Refining a minibinder against an FCH domain-containing protein

The target is a GMIP/FCHO2-like FCH domain-containing protein from a bony vertebrate, possibly just one domain of it, with this sequence: MVSTEYRGAAIEESYSKSMSKLAKTASNCSALGTFAPMWDVFRVSADKLALCHMELMRKMNDLIRDITKYGEEQLKTHRKTKEEMGATVEAVQALQAQAGHLHKSKEGHQAKCVELERLKKEGAPHKELEKAELKSKKAAESFALCIEKYNRVGAEFEQKLSESAQVRLPVSP

Its site is largely helical, mixing hydrophobic side chains with charged and polar ones. Against it lies a 65-residue minibinder, two helices joined by a loop, which starts as: SEEEELEEEDEEIFERTVKLVMKMAKLFVEGGMDPDNFKVVLKWVANRREVNRDLRFLKALQKEQ

Folding the sequences together gives this model.
């Protein structure tokens, strides 16, 4: 009997079904024009998230309602928010830059691993294998450092979002 | 146990995800933020599990030394 594992799968299935419905609703709202790019990004990212809680579905429905309520008049007159937006844009740009470094370091590590495996398969000399192993180790260390920096920059971004809205976001350890 | 701890971690990630998305959507609606910035945030959230798994793997490799 594997009931506990099936409970996890049932939650994941319920989330997937709800996300598909949300994506269809967002597509209908994208006819408003001003929301289309945001909903396209949201849809792509949601497919990559392993969200397994009924509460996500409920909170995403709240998000759709909030966007709809805000959908026009308030946007046209809000200048107070520009200062908060400026600081947030800077933090987002820092996060984007670090994501680029992360991507490059991951590719570098993968390339060194592929080269090491090629040399092993070809029966390369021991000395050549040692050099390739060292390169792979250095690339792994660089990749790990990039991950740590990416996480620091992301945590700083989340803190800035909390401060600018005077809403405290939970900080994950 | 172990399954309860994993479910609690997923709930924390889920709540952080929703709060970030709602905050960015508010800035988009009220401040006119470029939607491309929103994409960066969603990628940050979507990548959390994979990035942290990669970090744990890399640290384990280093420990074998």
């Amino acid at each position: 009997m594997v009931s506990t594992e099936y409970r996890g799968a049932a939650i994941e299935e319920s989330y997937s079904k709800s996300m598909s419905k949300l994506a269809k609703t967002a597509s209908n709202c994208s006819a408003l024009g001003t929301f289309a790019p945001m909903w396209d990004v949201f849809r792509v990212s949601a497919d990559k998230l392993a969200l397994c809680h009924m509460e996500l579905m409920r909170k995403m429905n709240d998000l759709i309602r909030d966007i709809t309520k805000y959908g026009e008049e308030q946007l046209k007159t809000h200048r107070k928010t520009k200062e908060e937006m400026g600081a947030t844009v800077e933090a987002v740009q820092a996060l984007q830059a670090q994501a680029g470094h992360l991507h490059k370091s991951k590719e570098g590590h993968q390339a060194k691993c592929v080269e090491l495996e090629r040399l092993k398969k070809e029966g390369a000399p021991h000395k050549e294998l040692e050099k390739a192993e060292l390169k792979s180790k250095k690339a792994a260390e660089s990749f790990a450092l990039c991950i740590e920096k990416y996480n620091r920059v992301g945590a700083e971004f989340e803190q800035k979002l909390s401060e600018s809205a005077q809403v405290r976001l939970p900080v994950s350890p | 146990s172990e399954e309860e701890e994993l479910e609690e971690e997923d709930e924390e990630i889920f709540e952080r995800t929703v709060k970030l998305v709602m905050k960015m959507a508010k800035l988009f609606v009220e401040g006119g933020m470029d939607p491309d910035n929103f994409k960066v945030v969603l990628k940050w959230v979507a990548n959390r599990r994979e990035v942290n798994r990669d970090l744990r793997f890399l640290k384990a490799l280093q420990k074998e030394q």

All structures here, and all verdicts on whether binding rises, falls or holds, are computed rather than measured. Each trial alters the running best, initially the starting design, and its substitutions are carried forward only if the prediction improves. Substituted residues always belong to the binder.

What happens with phenylalanine in place of Glu3, isoleucine in place of Arg16 and threonine in place of Arg49? Only Arg16, on the first helix, has a steady contact, a salt bridge to target Glu158. Predicted affinity is lower. The binder shifts, and none of the new residues holds on to the target. Isoleucine cannot pair with a carboxylate, which plausibly contributes.

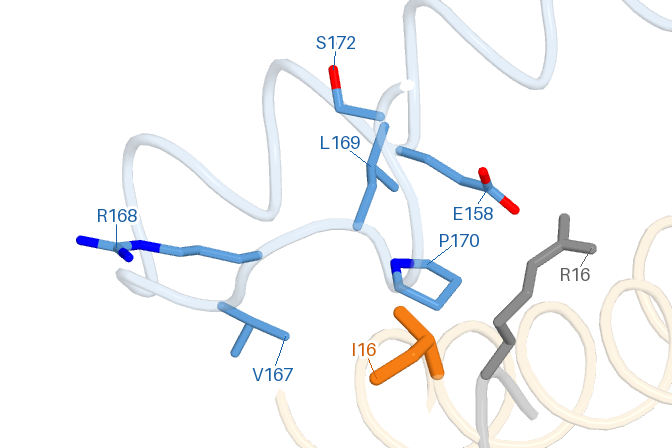
Isoleucine in place of Arg16 near target Glu158, with the old side chain gray, the new one orange and target residues blue. Each close-up shows one of several predicted models, with close polar atoms joined by dashes; some don't hold up in repeat predictions, and the text doesn't count them.

How about histidine in place of Arg16, with leucine in place of Met33, a loop residue resting on target Met85 and Thr88? The modelled interaction gets weaker. In a shifted pose, His16 only grazes target Glu158 and Leu33 has no lasting partner, although binder Lys23 gains a hydrogen bond to target Ser162. Branched leucine may lack methionine's reach, but either substitution could be responsible.

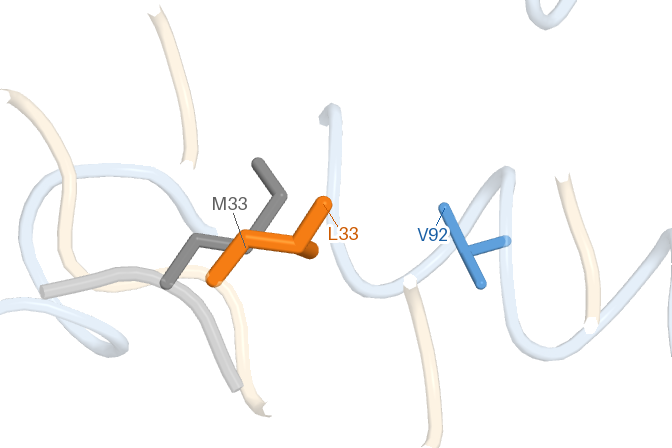
Leucine in place of Met33 near target Val92, with the old binder laid onto the new pose.

On the second helix, what comes of arginine in place of Lys39, glutamine in place of Arg48 and tyrosine in place of Glu50? The originals respectively touch target Val41, hydrogen-bond to target Asn151 and form a salt bridge with target Lys106. The predicted effect is strongly negative. No reliable pose emerges, so blaming the loss of those polar pairings is only a guess.

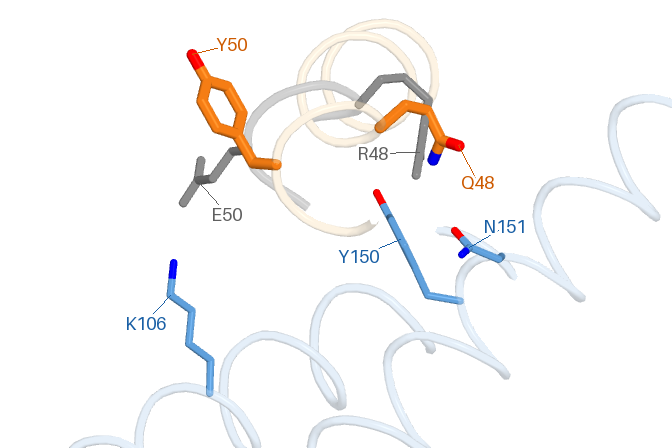
Tyrosine in place of Glu50 and glutamine in place of Arg48, with target Lys106, Tyr150 and Asn151.

What about proline in place of Glu11, glutamine in place of Arg16 and asparagine in place of Ala46? Glu11 has no steady partner, Arg16 has its salt bridge, and Ala46 brushes target Ser45 and Lys48. This variant is expected to be a weaker binder. None of the replacements keeps a contact, and as the binder moves, its Arg48 and Gln65 leave target Asn151 and Lys137. The missing bridge and a helix-disrupting proline are both suspects.

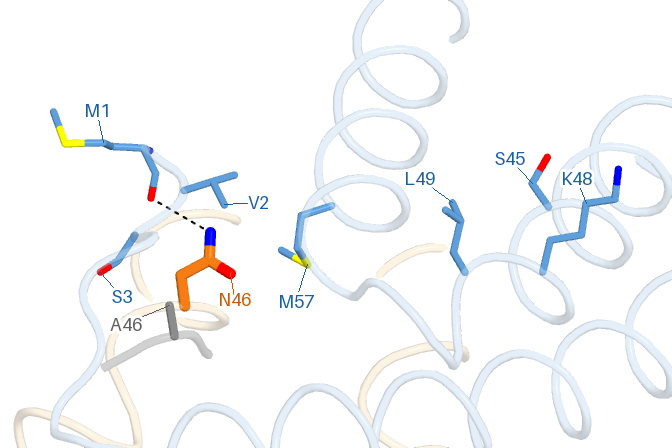
Asparagine in place of Ala46, with target Ser45, Lys48 and Leu49.

Suppose histidine in place of the salt-bridging Arg16 comes with glutamate in place of Val21, which lightly touches target Phe42 and Leu63. What then? Predicted affinity is about the same, and neither is kept. The pose shifts, Glu21 finds no partner, and His16 hydrogen-bonds to target Glu158. That bond may stand in adequately for the bridge.

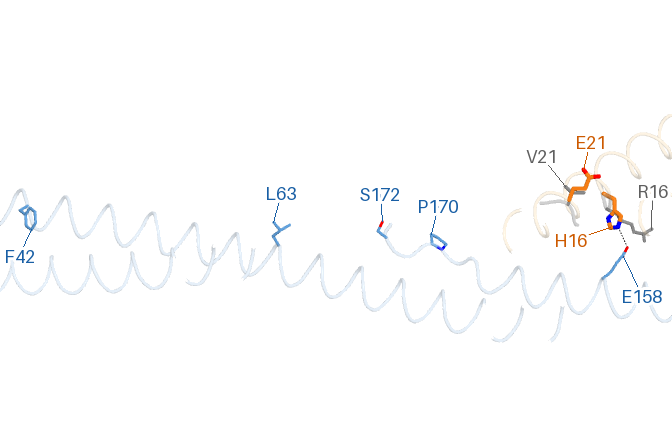
Histidine in place of Arg16 and glutamate in place of Val21, with target Glu158, Phe42 and Leu63.

What follows from leucine in place of Lys23, serine in place of Val41 and tyrosine in place of Trp44? Lys23 lies against target Leu161 and Val41 against target Phe157. Trp44 covers target Leu95, Tyr150, Asn151 and Gly154 and hydrogen-bonds to Glu158. The modelled interaction gets stronger, and all three enter the running best.

In the shifted pose, Tyr44 keeps the hydrogen bond and trades target Asn151 for packing against Phe157 and Glu158. Ser41 stays on target Phe157, Leu23 adds target Ala165, and binder Leu27 reaches target Ser164. A smaller ring that still donates a hydrogen bond may fit better, and leucine suits its nonpolar neighbours, but the credit cannot be divided.

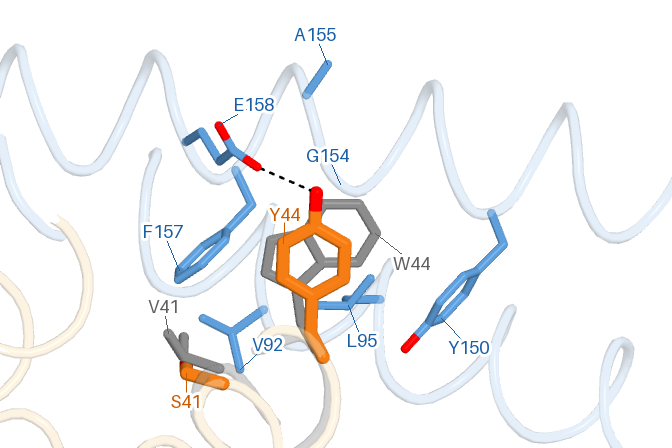
Tyrosine in place of Trp44 and serine in place of Val41, with target Leu95, Tyr150, Phe157 and Glu158.

What if valine goes in place of that Tyr44, and tryptophan in place of Leu55, which sits against target Ala144, Ile147 and Glu148? Predicted affinity is far lower, and the binder cannot be placed with confidence. Valine has neither tyrosine's ring nor its hydroxyl, while tryptophan may be too bulky for leucine's seat. Either could unsettle the second helix.

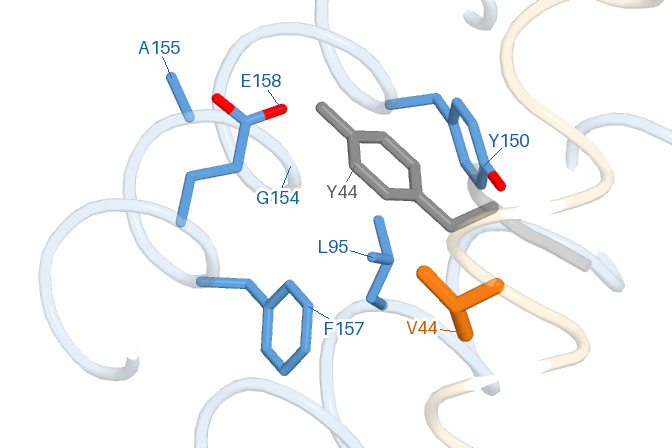
Valine in place of Tyr44, with target Leu95, Tyr150, Phe157 and Glu158.

How does the design fare with valine in place of Leu27, isoleucine in place of Gly32 and isoleucine in place of Val40? Leu27 touches target Met85, Leu161 and Ser164, Gly32 in the loop has no steady contact, and Val40 meets target Val92, Leu95 and Gln96. The predicted effect is positive, so this becomes the running best.

Ile32 now lies against target Met85 and Ser164, Val27 exchanges target Met85 for Ala165, and Ile40 retains target Val92 and Gln96. Binder Leu23 adds target Ser162, and binder Lys26 bonds to the backbone of target Ala165. The loop plausibly fills space that glycine leaves empty, though no substitution is tested alone.

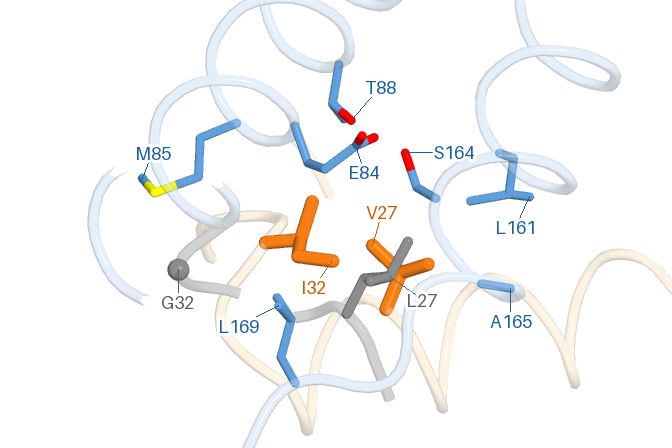
Valine in place of Leu27 and isoleucine in place of Gly32, with target Met85, Leu161, Ser164 and Ala165.

Glu30, near the end of the first helix, now forms a salt bridge with target Arg168, while Glu64 has no steady partner. What do lysine in place of Glu30 and alanine in place of Glu64 do? The result is expected to be a stronger binder, and both are carried forward. Lys30 hydrogen-bonds to the backbone of target Ala165 and Val167, while binder Lys26 gives up its own backbone bond. Carbonyls exposed where a target helix ends probably suit lysine's positive charge, although Ala64 may contribute too.

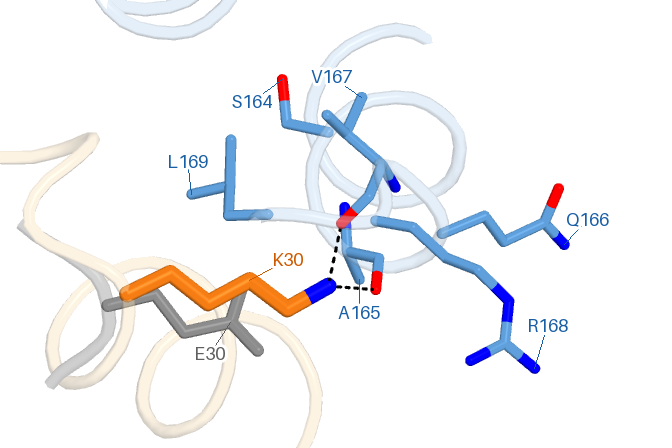
Lysine in place of Glu30, with target Ala165, Val167 and Arg168.

What of histidine in place of Arg16, tyrosine in place of Phe28 and methionine in place of Leu55? Arg16 still pairs with target Glu158, Phe28 now has no steady contact, and Leu55 meets target Ala144, Ile147 and Glu148. The predicted effect is roughly neutral. His16 hydrogen-bonds to target Glu158, Tyr28 stays unengaged, and Met55 keeps target Ile147 and Glu148. A flexible hydrophobic side chain seems acceptable at position 55.

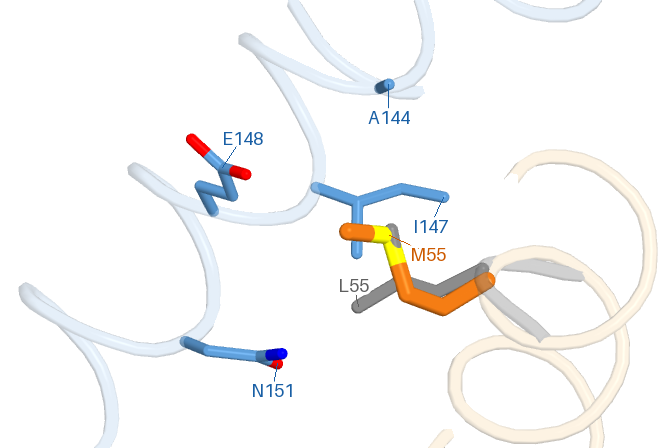
Methionine in place of Leu55, with target Ala144, Ile147 and Glu148.

Where do glutamate in place of Val21, leucine in place of Met33 and aspartate in place of Asn37 lead? Val21 has no steady partner, Met33 rests on target Thr88, and Asn37 on target Val92. Predicted affinity is lower. Glu21 remains unengaged and Asp37 keeps its contact, but Leu33 only skims target Thr88 and Val92, and binder Ile32 moves from target Glu84 to Thr88. Leu33 again accompanies a decline, suggesting that methionine fits this loop better.

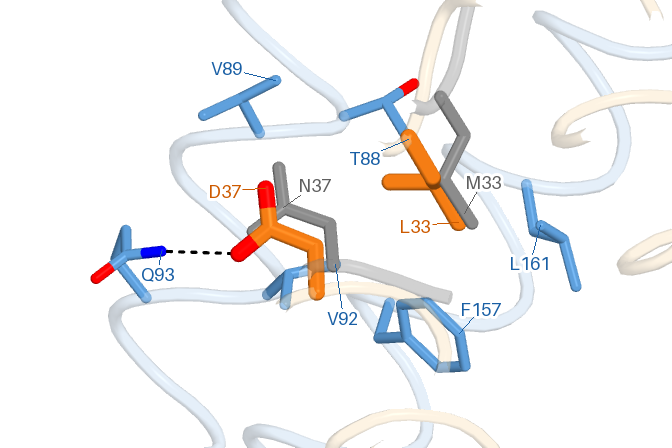
Aspartate in place of Asn37 and leucine in place of Met33, with target Thr88, Val89 and Val92.

What is the effect of valine in place of Met24, which touches target Leu161, and glutamate in place of Leu61, which has no steady contact? The modelled interaction is essentially unchanged. Val24 scarcely reaches target Leu161 and Glu61 stays unengaged, so methionine's length here seems dispensable.

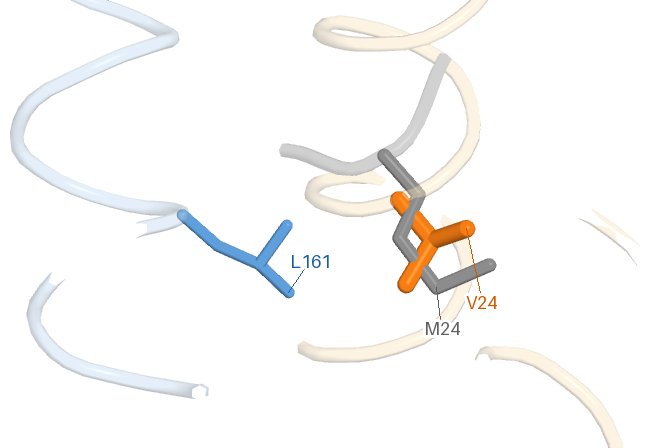
Valine in place of Met24, beside target Leu161.

And isoleucine in place of Val27, aspartate in place of Asn37 and lysine in place of Arg48? Val27 meets target Leu161, Ser164 and Ala165, Asn37 touches target Val92, and Arg48 bonds to target Asn151. The modelled interaction gets weaker. Asp37 holds its contact, but Ile27 and binder Leu23 both lose target Leu161, and Lys48 turns to a salt bridge with target Glu158. The new charge pair apparently fails to repay the lost packing and hydrogen bond.

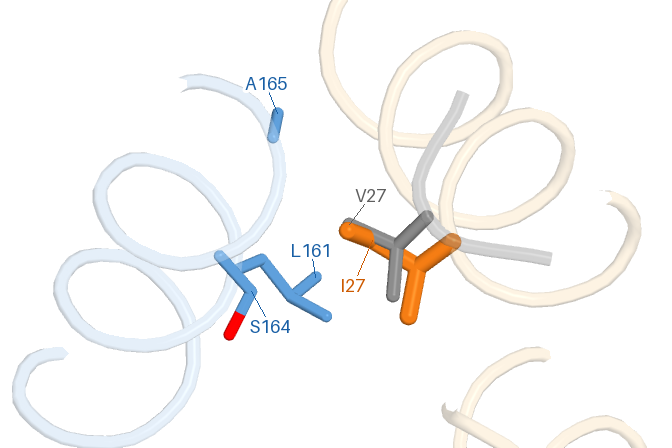
Isoleucine in place of Val27, with target Leu161, Ser164 and Ala165.

What happens with tryptophan in place of Lys30, leucine in place of Asn37 and tryptophan in place of Asn47? Lys30 bonds to the target backbone, Asn37 touches target Val92, and Asn47 leans on and hydrogen-bonds to target Tyr150. This is expected to be a much weaker binder. Trp30 lies on target Ala165 and Arg168, Leu37 on target Val89 and Val92, and Trp47 on target His103, while binder Val27 and Ile32 lose target Ser164. Hydrophobic bulk seems a poor exchange for well-placed hydrogen bonds.

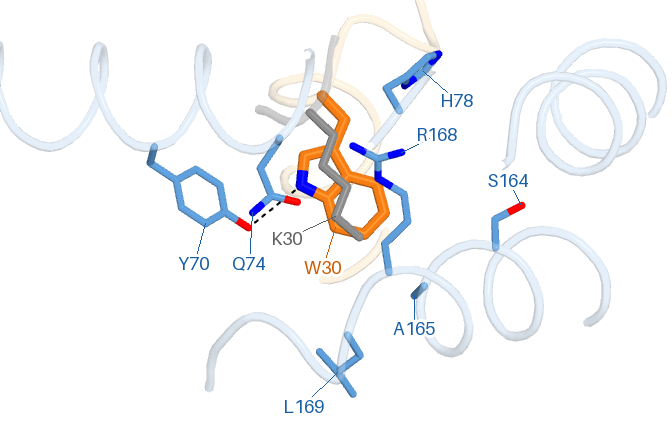
Tryptophan in place of Lys30 near target Ala165 and Arg168, with the old binder laid onto the new pose.

How about glutamate in place of Met33, isoleucine in place of Glu50 and phenylalanine in place of Leu58? Met33 touches target Thr88, Glu50 pairs with target Lys106, and Leu58 nestles against target Ala140, Phe143 and Ala144. Predicted affinity is much lower, with no dependable pose to inspect. A lost salt bridge, a newly charged loop residue or crowding by the ring could each be responsible.

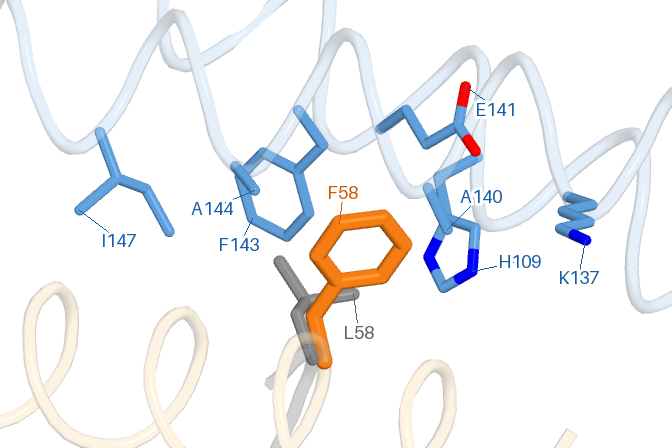
Phenylalanine in place of Leu58 near target Ala140, Phe143 and Ala144, with the variant laid onto the earlier design's pose.

What do alanine in place of Glu9, histidine in place of Arg16 and aspartate in place of Asn37 bring? Glu9 has no steady partner, while the others meet target Glu158 and Val92 respectively. Predicted affinity holds about level. Ala9 is unengaged, His16 hydrogen-bonds to target Glu158, and Asp37 stays on target Val92. This suggests that the earlier declines involving Asp37 owe more to its companions.

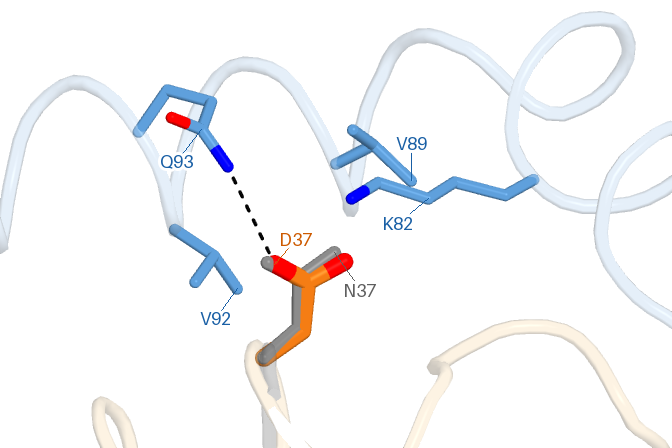
Aspartate in place of Asn37 near target Val89, Val92 and Gln93, with the old binder laid onto the new pose.

Asn47 bonds to target Tyr150, and Gln62 just brushes target Glu141. What follows from aspartate in place of Asn47 and methionine in place of Gln62? The predicted effect is about neutral. Asp47 loses its contact and binder Val51 leaves target Ile147, while Met62 settles against target Glu141. Gains and losses may cancel, or all may be minor.

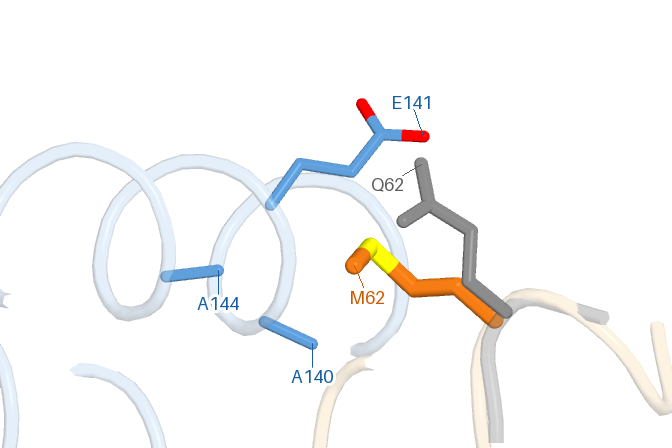
Methionine in place of Gln62, with target Ala140, Glu141 and Ala144.

What about valine in place of Met24, with glutamate in place of both Asp36 and Leu61? Only Met24 has a steady partner, target Leu161. The modelled interaction stays much the same. Val24 keeps that contact and neither glutamate engages the target, again suggesting some freedom at these positions.

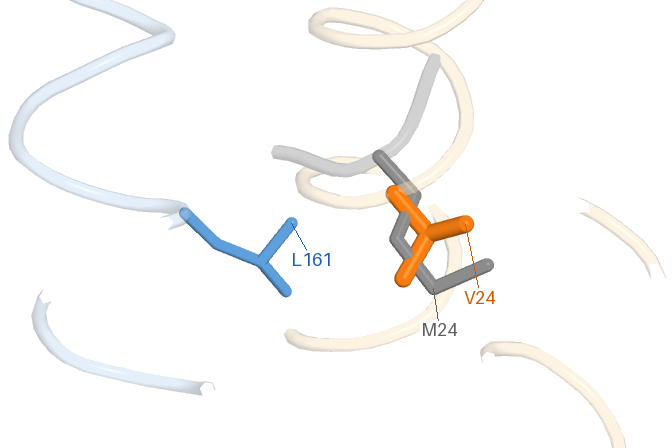
Valine in place of Met24, next to target Leu161.

The best design overall is the one that gains Lys30 and Ala64, on top of Leu23, Val27, Ile32, Ile40, Ser41 and Tyr44. Its interface is confidently modelled, its predicted affinity is far higher than the starting design's, and its sequence is: SEEEELEEEDEEIFERTVKLVMLMAKVFVKGIMDPDNFKISLKYVANRREVNRDLRFLKALQKAQ

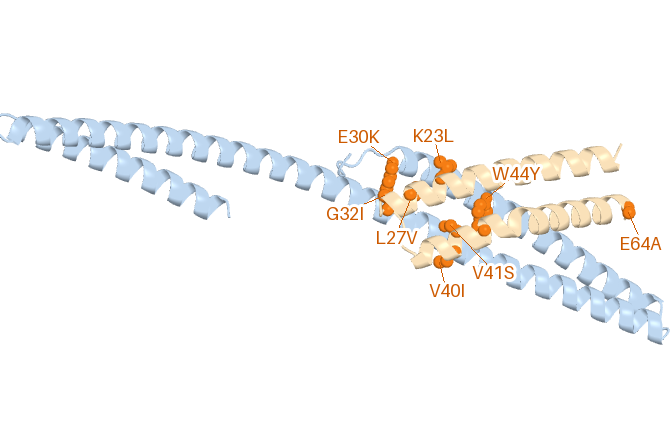
The whole final complex, with the target pale blue, the binder pale orange and side chains that differ from the start as orange spheres.

So what does this target want? Along the binder's first helix, the predictions favor aliphatic side chains at 23, 24 and 27 around target Leu161, arginine or histidine at 16 for target Glu158, and lysine at 30 for the backbone of target Ala165 and Val167. In the loop they favor isoleucine at 32, between target Glu84 and Ser164, and methionine at 33 on target Thr88.

Along the second helix, they favor tyrosine at 44 among target Leu95, Tyr150, Phe157 and Glu158, supported by binder Ile40 and Ser41. Beyond it come arginine at 48 for target Asn151, acidic residues at 50 and 54 for target Lys106, and medium-sized hydrophobic residues at 51, 55 and 58 along the target helix from Ala140 to Tyr150. Because substitutions come in groups, the warnings are inferences, but the predictions disfavor stripping polar partners from 16, 30 or 50, removing the ring at 44, putting leucine at 33, and placing large aromatics at 30, 47, 55 or 58.